# Fitting a minibinder helix to a Knr4/Smi1-like domain

A surface that mixes acidic side chains with nonpolar patches poses a chemical dilemma: a binder must cover the hydrocarbon without stripping water from carboxylates and backbone groups that then find no partner. The site studied here, on a Knr4/Smi1-like domain-containing protein from Streptomyces, was such a surface. All structures were predicted, and every verdict on binding was computed from their interfaces rather than measured.

Target sequence: MTALERLRHLVQPSSRGTLIDWDDIAAAYGTRFPSDYRDFLSVYGSGEIDGILAVFAPSTDPHFPSRHTSRLPADVLDLPEVDEWNDPLHAELYGPADIMVWGETVEADVLGWITSSDEPGTWPVAVYAHGGEWTVYDCTMTEFLLQLLTGEFDGNPTGLTLLFGKGSAEFTTG

Starting binder: MKIVAYESDYFVAEFDNGDILEIIVEDGITIVKINGEIVKVDENLTLFEIHKTFYRWIGYVERR

Folding the sequences together gives this model.
């Protein structure tokens, strides 16, 4: 059973997912995206888990004002510790330019991938907690969300005490 | 740092060095103040975005 299939038992979609022209997206972004992310959007669309963790969709519209999957925005890049990494080995390998943001929390955690290879399915998750450093999680986005809800991480990766280990949640498209 | 107000339209954090961060939301306008001076004005933020803005500015003030 895939992480997405397990996630669907814990988090019910609130509406139909989003149809996305992944060829247009790949052309605009210069990369393809992980298959679990594409499948997640087909089931849930973009939106929020319990209104406190947002998952973005990509966009090709430069005038579109809503939040979307992107490289790090200027407000994050301007943070004084944006190049601080919990593991010094990761600090030697990665920088802010490697991050593709797919989500965020109401406590200003930044959720992304490290786009470290030409195989998007291998991209690990990276979290910049509002406490000020990046942590790398060797899992997919859907595995990250599942483990967050089931509490299978050794510690809470985010500031969201109300979500970690909760076991179920609601998804609202937005 | 401690959060001393956390309402839908009013957020205040006090820092150990005496700095005060204040966010005021009125008529679709979000105003960020540090020590009484306006440092940012945003329009039409959602509640999610307002909460995120508060925590992001807490991080900034703590680390500056």
């Amino acid at each position: 059973m895939t992480a997405l299939e397990r996630l669907r038992h814990l988090v019910q979609p609130s509406s139909r997912g989003t149809l996305i022209d992944w060829d247009d997206i790949a052309a605009a972004y210069g990369t393809r995206f992980p298959s679990d992310y594409r499948d997640f959007l087909s089931v849930y669309g973009s939106g929020e888990i319990d209104g406190i963790l947002a998952v973005f969709a990509p966009s090709t519209d430069p005038h579109f004002p809503s939040r979307h999957t992107s490289r790090l925005p200027a407000d994050v890049l301007d943070l004084p510790e944006v190049d601080e990494w919990n593991d010094p080995l990761h600090a030697e390998l990665y920088g802010p330019a490697d991050i593709m943001v797919w989500g965020e929390t109401v406590e200003a955690d930044v959720l992304g991938w490290i786009t470290s290879s030409d195989e998007p399915g291998t991209w690990p998750v990276a979290v910049y907690a509002h406490g000020g450093e990046w942590t790398v999680y060797d899992c997919t986005m859907t595995e990250f969300l599942l483990q967050l809800l089931t509490g299978e991480f050794d510690g809470n990766p985010t500031g969201l005490t109300l979500l970690f280990g909760k076991g179920s949640a609601e998804f609202t498209t937005g | 740092m401690k959060i001393v107000a956390y309402e839908s339209d009013y957020f205040v954090a006090e820092f150990d060095n005496g700095d005060i961060l204040e966010i005021i939301v009125e008529d679709g306008i979000t105003i960020v103040k540090i020590n009484g001076e306006i440092v940012k004005v945003d329009e039409n933020l959602t509640l999610f975005e307002i909460h995120k803005t508060f925590y992001r500015w807490i991080g900034y003030v703590e680390r500056r």

The 64-residue binder presented its helix to the target through Phe48, His51, Lys52, Tyr55, Arg56 and Arg63. In each round, a script chose mutations in the parent sequence, meaning the best binder so far, and the variant was compared with that parent.

## Round 1: Y55H

Histidine replaced the binder's Tyr55, which lay midway along the helix against target Glu107 and His130. Computed binding went up, and the mutation was carried forward. His55 kept the Glu107 contact and formed a hydrogen bond to the backbone of target Val106. The smaller polar ring may have fitted this loop better, although the hydrogen bond did not persist in later models.

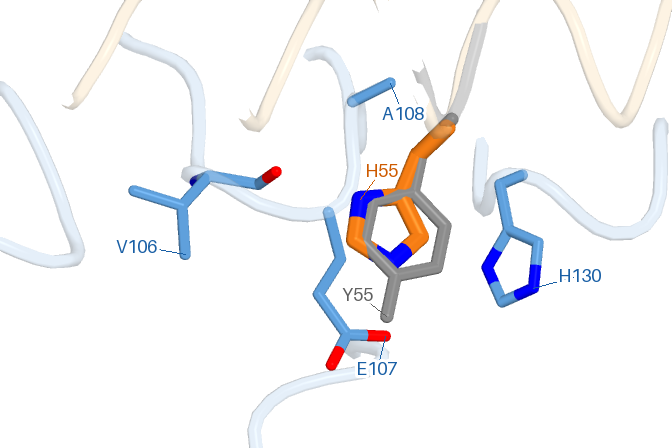
Y55H, with the old side chain in gray, the new one in orange, and target Val106, Glu107, Ala108 and His130 in blue. The close-ups each come from a single predicted structure, whose polar contacts are dashed; some don't hold up in repeat predictions, and the text doesn't count them.

## Round 2: H51Y

One helical turn earlier, the binder's His51, which rested on target Val106, became tyrosine. The variant came out far behind in the prediction and was discarded. It could not be placed reliably on the target, perhaps because the longer ring crowded the loop around Val106.

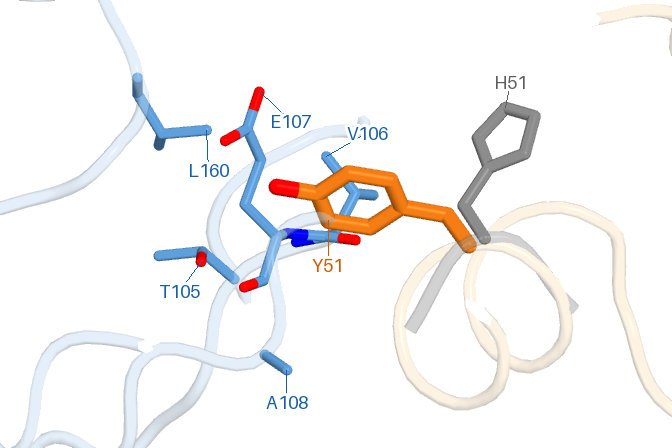
H51Y overlaid on the parent pose, near target Thr105, Val106 and Glu107.

## Round 3: F48Y

This mutation added a hydroxyl to the binder's Phe48, a helix residue nestled among target Glu48, Gly51, Ile52, Leu53, Ala54, Glu104, Thr105 and Val106. It was predicted to be very harmful. No dependable complex emerged, suggesting that the pocket lacked either room or a hydrogen-bonding partner for the hydroxyl.

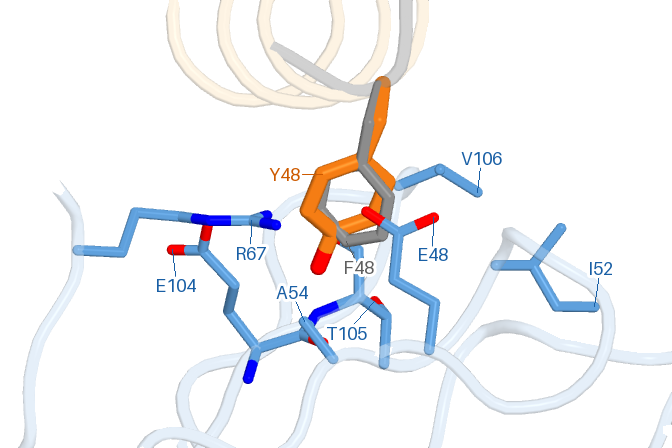
F48Y overlaid on the parent pose, among target Glu48, Ile52, Ala54 and Val106.

## Round 4: W57Y

Tyrosine next replaced Trp57, a residue of the binder helix with no consistent target contact. Computed binding fell steeply, and the binder's position became uncertain. The contacts did not explain this, though the large indole may have supported the binder's own fold.

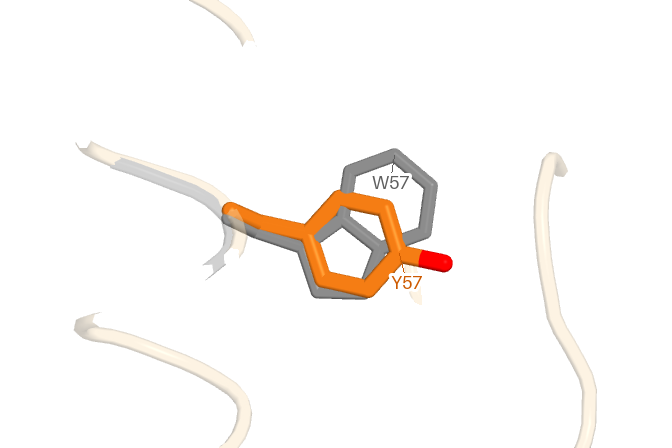
W57Y overlaid on the parent pose, with no target residue near enough to draw.

## Round 5: V12K and K52R

Two binder positions changed together. Val12, on the second strand, had no regular target partner. Lys52, on the helix, touched target Glu104 and Ala108, with a salt bridge to Glu104 and a main-chain hydrogen bond to the backbone of Val106. The pair came out far ahead in the prediction, and both mutations entered the parent sequence.

Lys12 gained no lasting contact, while Arg52 preserved the lysine's interactions and added packing against target Val106. Its broad guanidinium group plausibly covered more surface while still pairing with the carboxylate, but neither mutation was tested alone, so the gain could not be assigned.

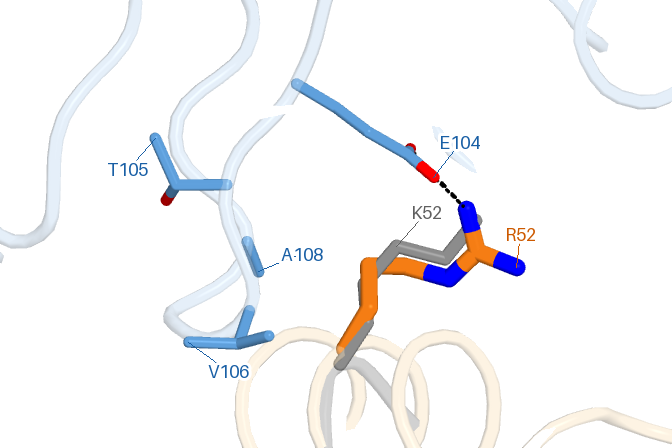
K52R beside target Glu104, Thr105, Val106 and Ala108.

## Round 6: F48H

The binder's Phe48, seated between the target segments around Ile52 and Thr105, became histidine. This was expected to hurt badly, and the model offered no trustworthy arrangement. A smaller, more polar ring would probably fill the pocket less well and cost more to dehydrate.

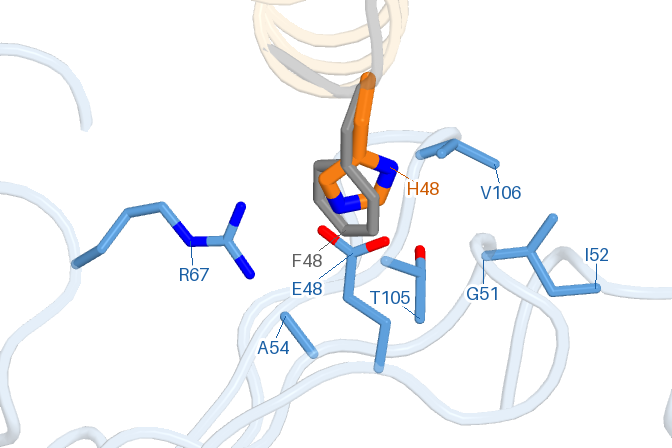
F48H overlaid on the parent pose, among target Gly51, Ile52, Ala54 and Val106.

## Round 7: F48W

Tryptophan was then tried in place of the same phenylalanine, whose target neighbours included Ile52, Ala54 and Val106. Computed binding dropped sharply, leaving no well-defined complex. The fused rings were probably too bulky. Together, the substitutions suggested a pocket selective for both size and low polarity.

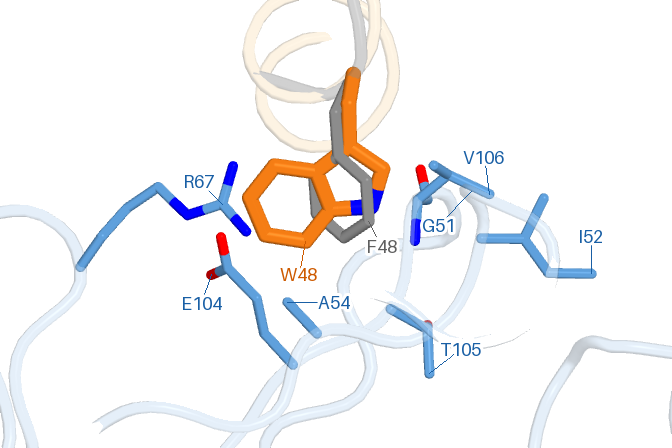
F48W overlaid on the parent pose, among target Ile52, Ala54, Glu104 and Val106.

## Round 8: R56M

Methionine replaced Arg56 of the binder helix, which formed a salt bridge with target Asp75 and lay against Leu79 and Ala108. The prediction put the variant far behind, without a credible placement. Methionine offered a long, flexible chain but no charge, so losing the ion pair was a likely cause.

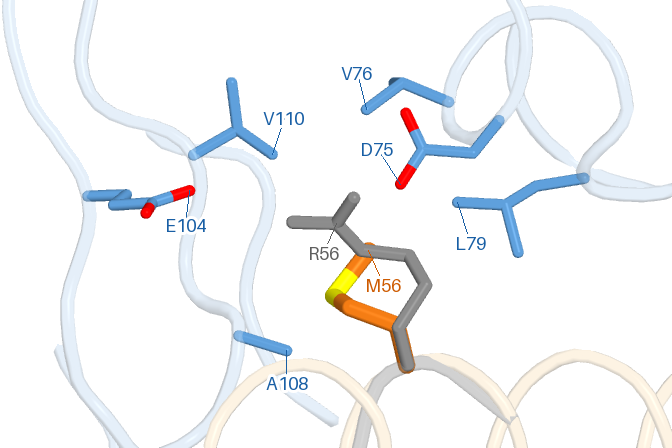
R56M overlaid on the parent pose, near target Asp75, Leu79 and Ala108.

## Round 9: H55N and R56L

These mutations altered adjacent binder residues: His55, which touched target Glu107, and Arg56, the partner of target Asp75. Together they were predicted to be severely harmful, and the interface could not be modelled with confidence. Leucine's inability to form a salt bridge fitted the previous round, but the shorter Asn55 might also have contributed.

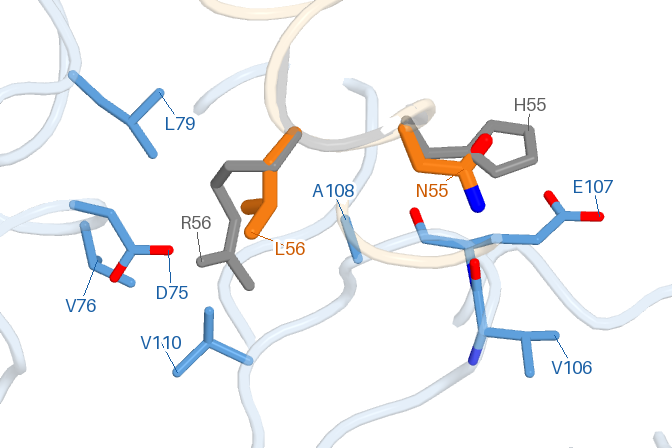
H55N and R56L overlaid on the parent pose, near target Asp75, Leu79 and Glu107.

## Round 10: R56K and R63M

Lysine took over from the binder's Arg56 opposite target Asp75, and methionine replaced Arg63 at the helix end. Arg63 had contacted target Pro80, paired with Glu81 and hydrogen-bonded to the backbones of His130 and Gly131. Computed binding went down greatly, with no reliable binding geometry. Lysine might have lacked arginine's reach and hydrogen-bonding pattern despite sharing its charge, but this round alone could not separate the mutations.

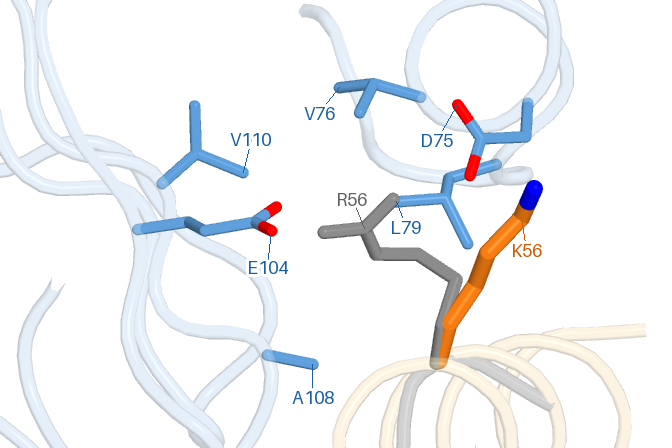
R56K overlaid on the parent pose, near target Asp75, Val76 and Leu79.

## Round 11: R52L

Leucine was substituted for the binder's Arg52, which paired with target Glu104 and lay along Val106 and Ala108. The mutation was expected to hurt greatly. The binder adopted a different pose, with Leu52 against target Phe64, Leu72, Pro73 and Val110. Removing the charge may have released an anchor that these nonpolar contacts could not replace.

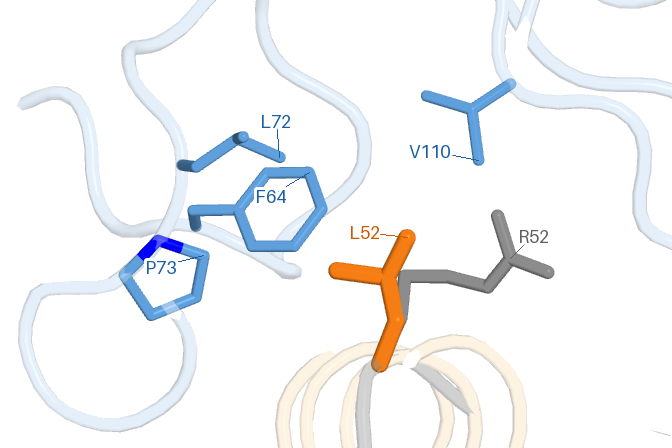
R52L with the binders superposed, near target Phe64, Leu72, Pro73 and Val110.

## Round 12: R63M

The binder's Arg63 was now mutated alone, removing the group that engaged target Glu81 and the backbones of His130 and Gly131. This variant came out ahead in the prediction and became the parent sequence. Met63 lay against target Leu79, Pro80, Glu81 and Tyr128. Covering that largely nonpolar patch was probably worth more than polar bonds made in competition with water. The result also implicated R56K in the loss of round 10.

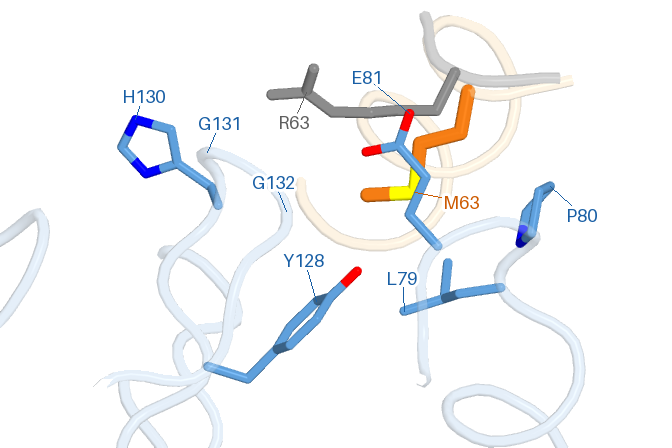
R63M beside target Leu79, Pro80, Glu81 and Tyr128.

## Round 13: R56S

Serine replaced the binder's Arg56, which in this parent bridged to target Asp75, touched Leu79 and Ala108, and hydrogen-bonded to the Ala108 backbone. A large fall in computed binding followed. The binder shifted, and Ser56 formed a hydrogen bond with target Glu104. Short and uncharged, serine presumably could not maintain the original network.

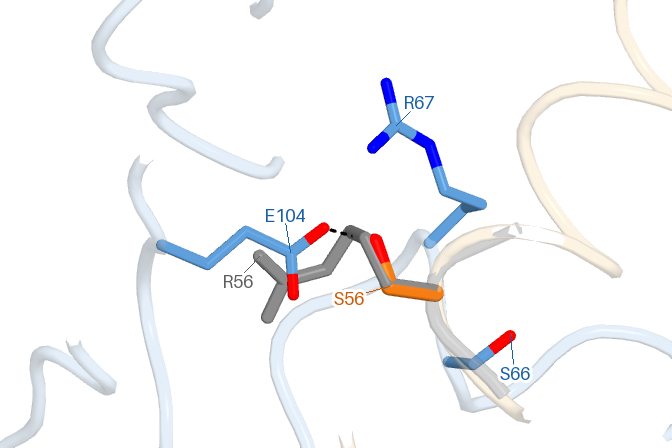
R56S with the binders superposed, near target Ser66, Arg67 and Glu104.

## Round 14: E49V

Early in the binder helix, Glu49 leaned on target Arg67 and was changed to valine. The mutation was predicted to be highly harmful, and no convincing pose was found. Although no salt bridge had been identified, glutamate may have complemented the arginine's charge. Valine's branched side chain is also poorly suited to helices.

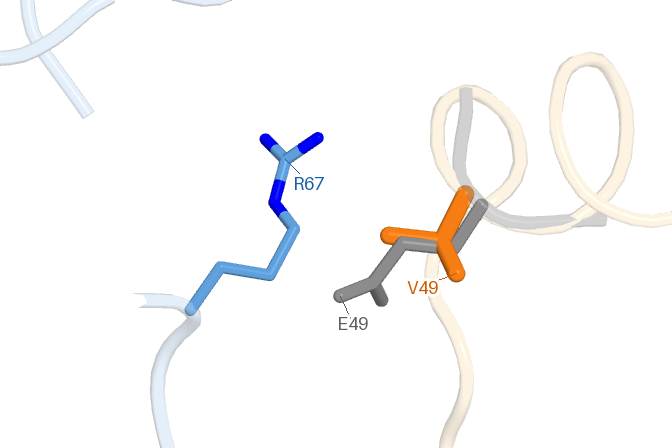
E49V overlaid on the parent pose, beside target Arg67.

## Round 15: E49Y

The same glutamate facing target Arg67 next became tyrosine. This design finished far behind in the prediction, its orientation unresolved. Aromatic rings can stack against arginine, but losses with two such different neutral residues suggested that the negative charge mattered.

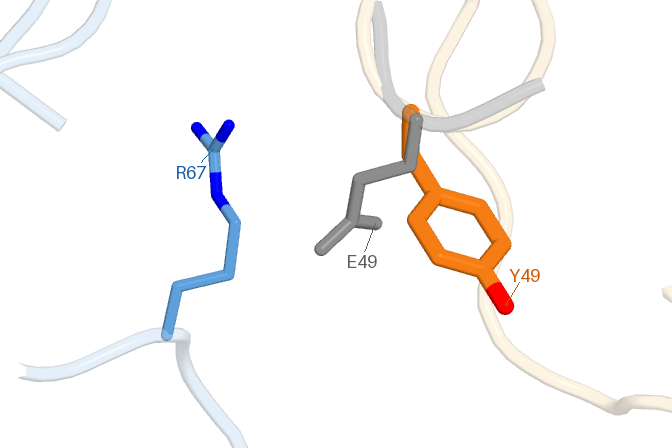
E49Y overlaid on the parent pose, beside target Arg67.

## Round 16: R52F

Phenylalanine replaced the binder's Arg52, the salt-bridge partner of target Glu104. Computed binding declined heavily. In an altered pose, Phe52 met target Leu72, Pro73, Val101 and Val110. As with leucine, a hydrophobic side chain seemed unable to hold the helix in its original position.

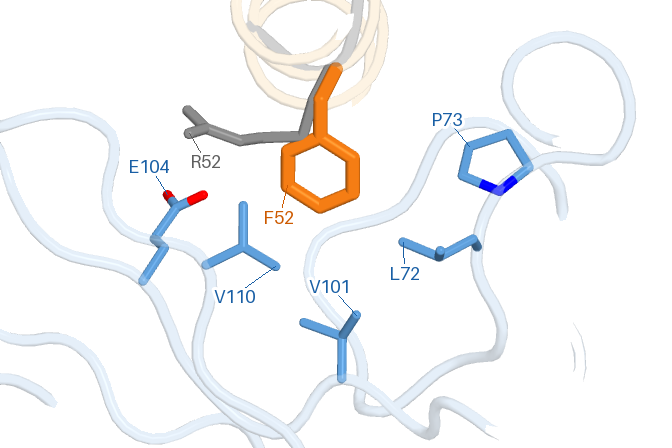
R52F with the binders superposed, near target Leu72, Pro73, Val101 and Val110.

## Round 17: R64S

The binder's terminal Arg64, which lay beyond the helix and only grazed target Pro80, became serine. The change was predicted to be harmless but offered no clear gain, so the parent sequence was retained. Ser64 brushed Pro80 just as lightly, suggesting that this side chain contributed little.

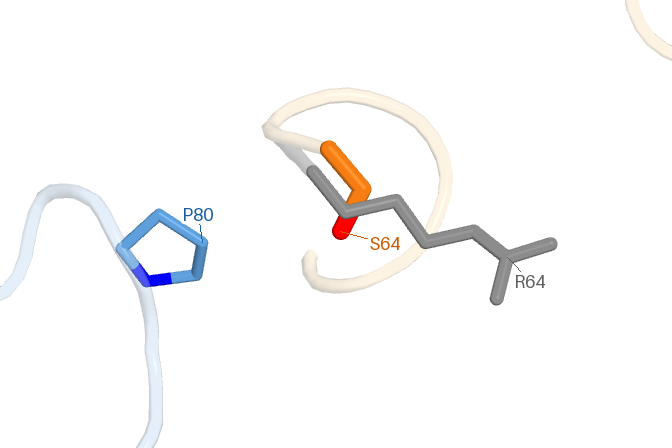
R64S beside target Pro80.

## Round 18: F48Y

Tyrosine was tried again at binder position 48, where phenylalanine now touched target Arg67 as well as its earlier pocket neighbours. Once more the mutation was expected to hurt severely, and the binder had no secure placement. The intervening changes had apparently done nothing to accommodate the hydroxyl.

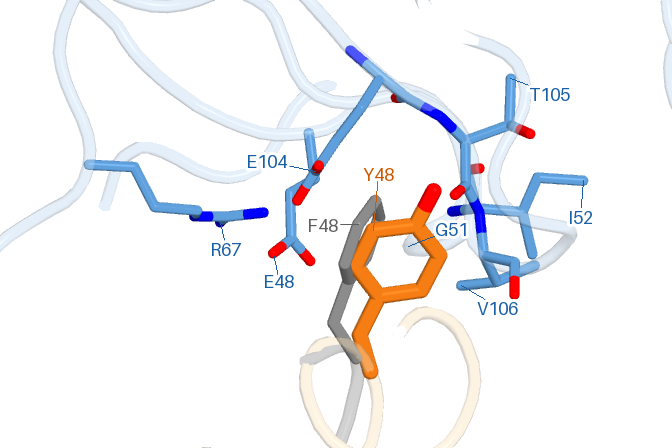
F48Y overlaid on the parent pose, among target Glu48, Ile52, Arg67 and Val106.

## Round 19: R52S and M63R

Serine replaced the binder's Arg52 opposite target Glu104, while Met63, which covered target Leu79, Pro80, Glu81 and Tyr128, reverted to arginine. Computed binding went far down, and the model settled on no reliable complex. The reversion undid an earlier gain, and losing the Glu104 salt bridge probably added to the cost.

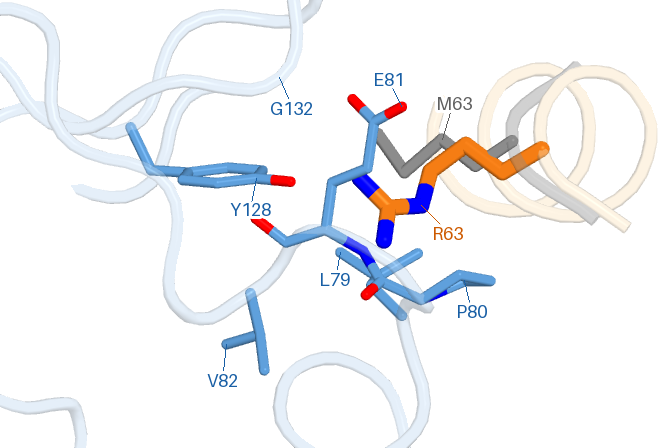
M63R overlaid on the parent pose, near target Leu79, Pro80, Glu81 and Tyr128.

## The resulting design and the preferences of the site

The best design overall arose in round 12 and carried V12K, K52R, Y55H and R63M. It came out far ahead of the starting binder in the prediction, with a confidently modelled interface.

Final binder: MKIVAYESDYFKAEFDNGDILEIIVEDGITIVKINGEIVKVDENLTLFEIHRTFHRWIGYVEMR

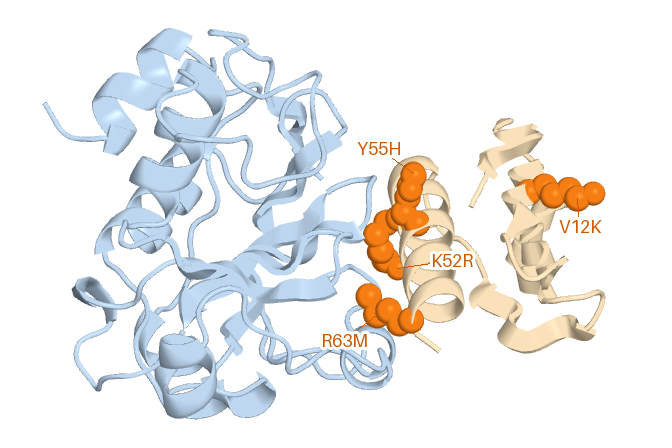
The whole final complex, with the target in pale blue, the binder in pale orange, and the side chains changed by V12K, K52R, Y55H and R63M as orange spheres.

The predictions favored a helix with a nonpolar anchor near each end and positive charges between them. Binder position 48 called for phenylalanine in the pocket around target Ile52, Ala54 and Val106, where even other aromatic residues fared poorly. Position 63 did better with methionine, against target Leu79, Pro80 and Tyr128, than with arginine. In between, binder Arg52 and Arg56 paired with target Glu104 and Asp75, respectively. Lysine also formed the salt bridge at position 52, and arginine's advantage there was seen only alongside V12K.

Around these anchors, the models preferred binder Glu49 beside target Arg67, and compact histidines at positions 51 and 55 against target Val106 and Glu107. Binder Tyr60 touched target Pro80 but was never varied, Trp57 appeared worth keeping despite lacking a regular contact, and position 64 tolerated serine. The changes to avoid, according to the predictions, were altering the ring at position 48, putting tyrosine at 51 or 57, and removing the charges at 49, 52 or 56.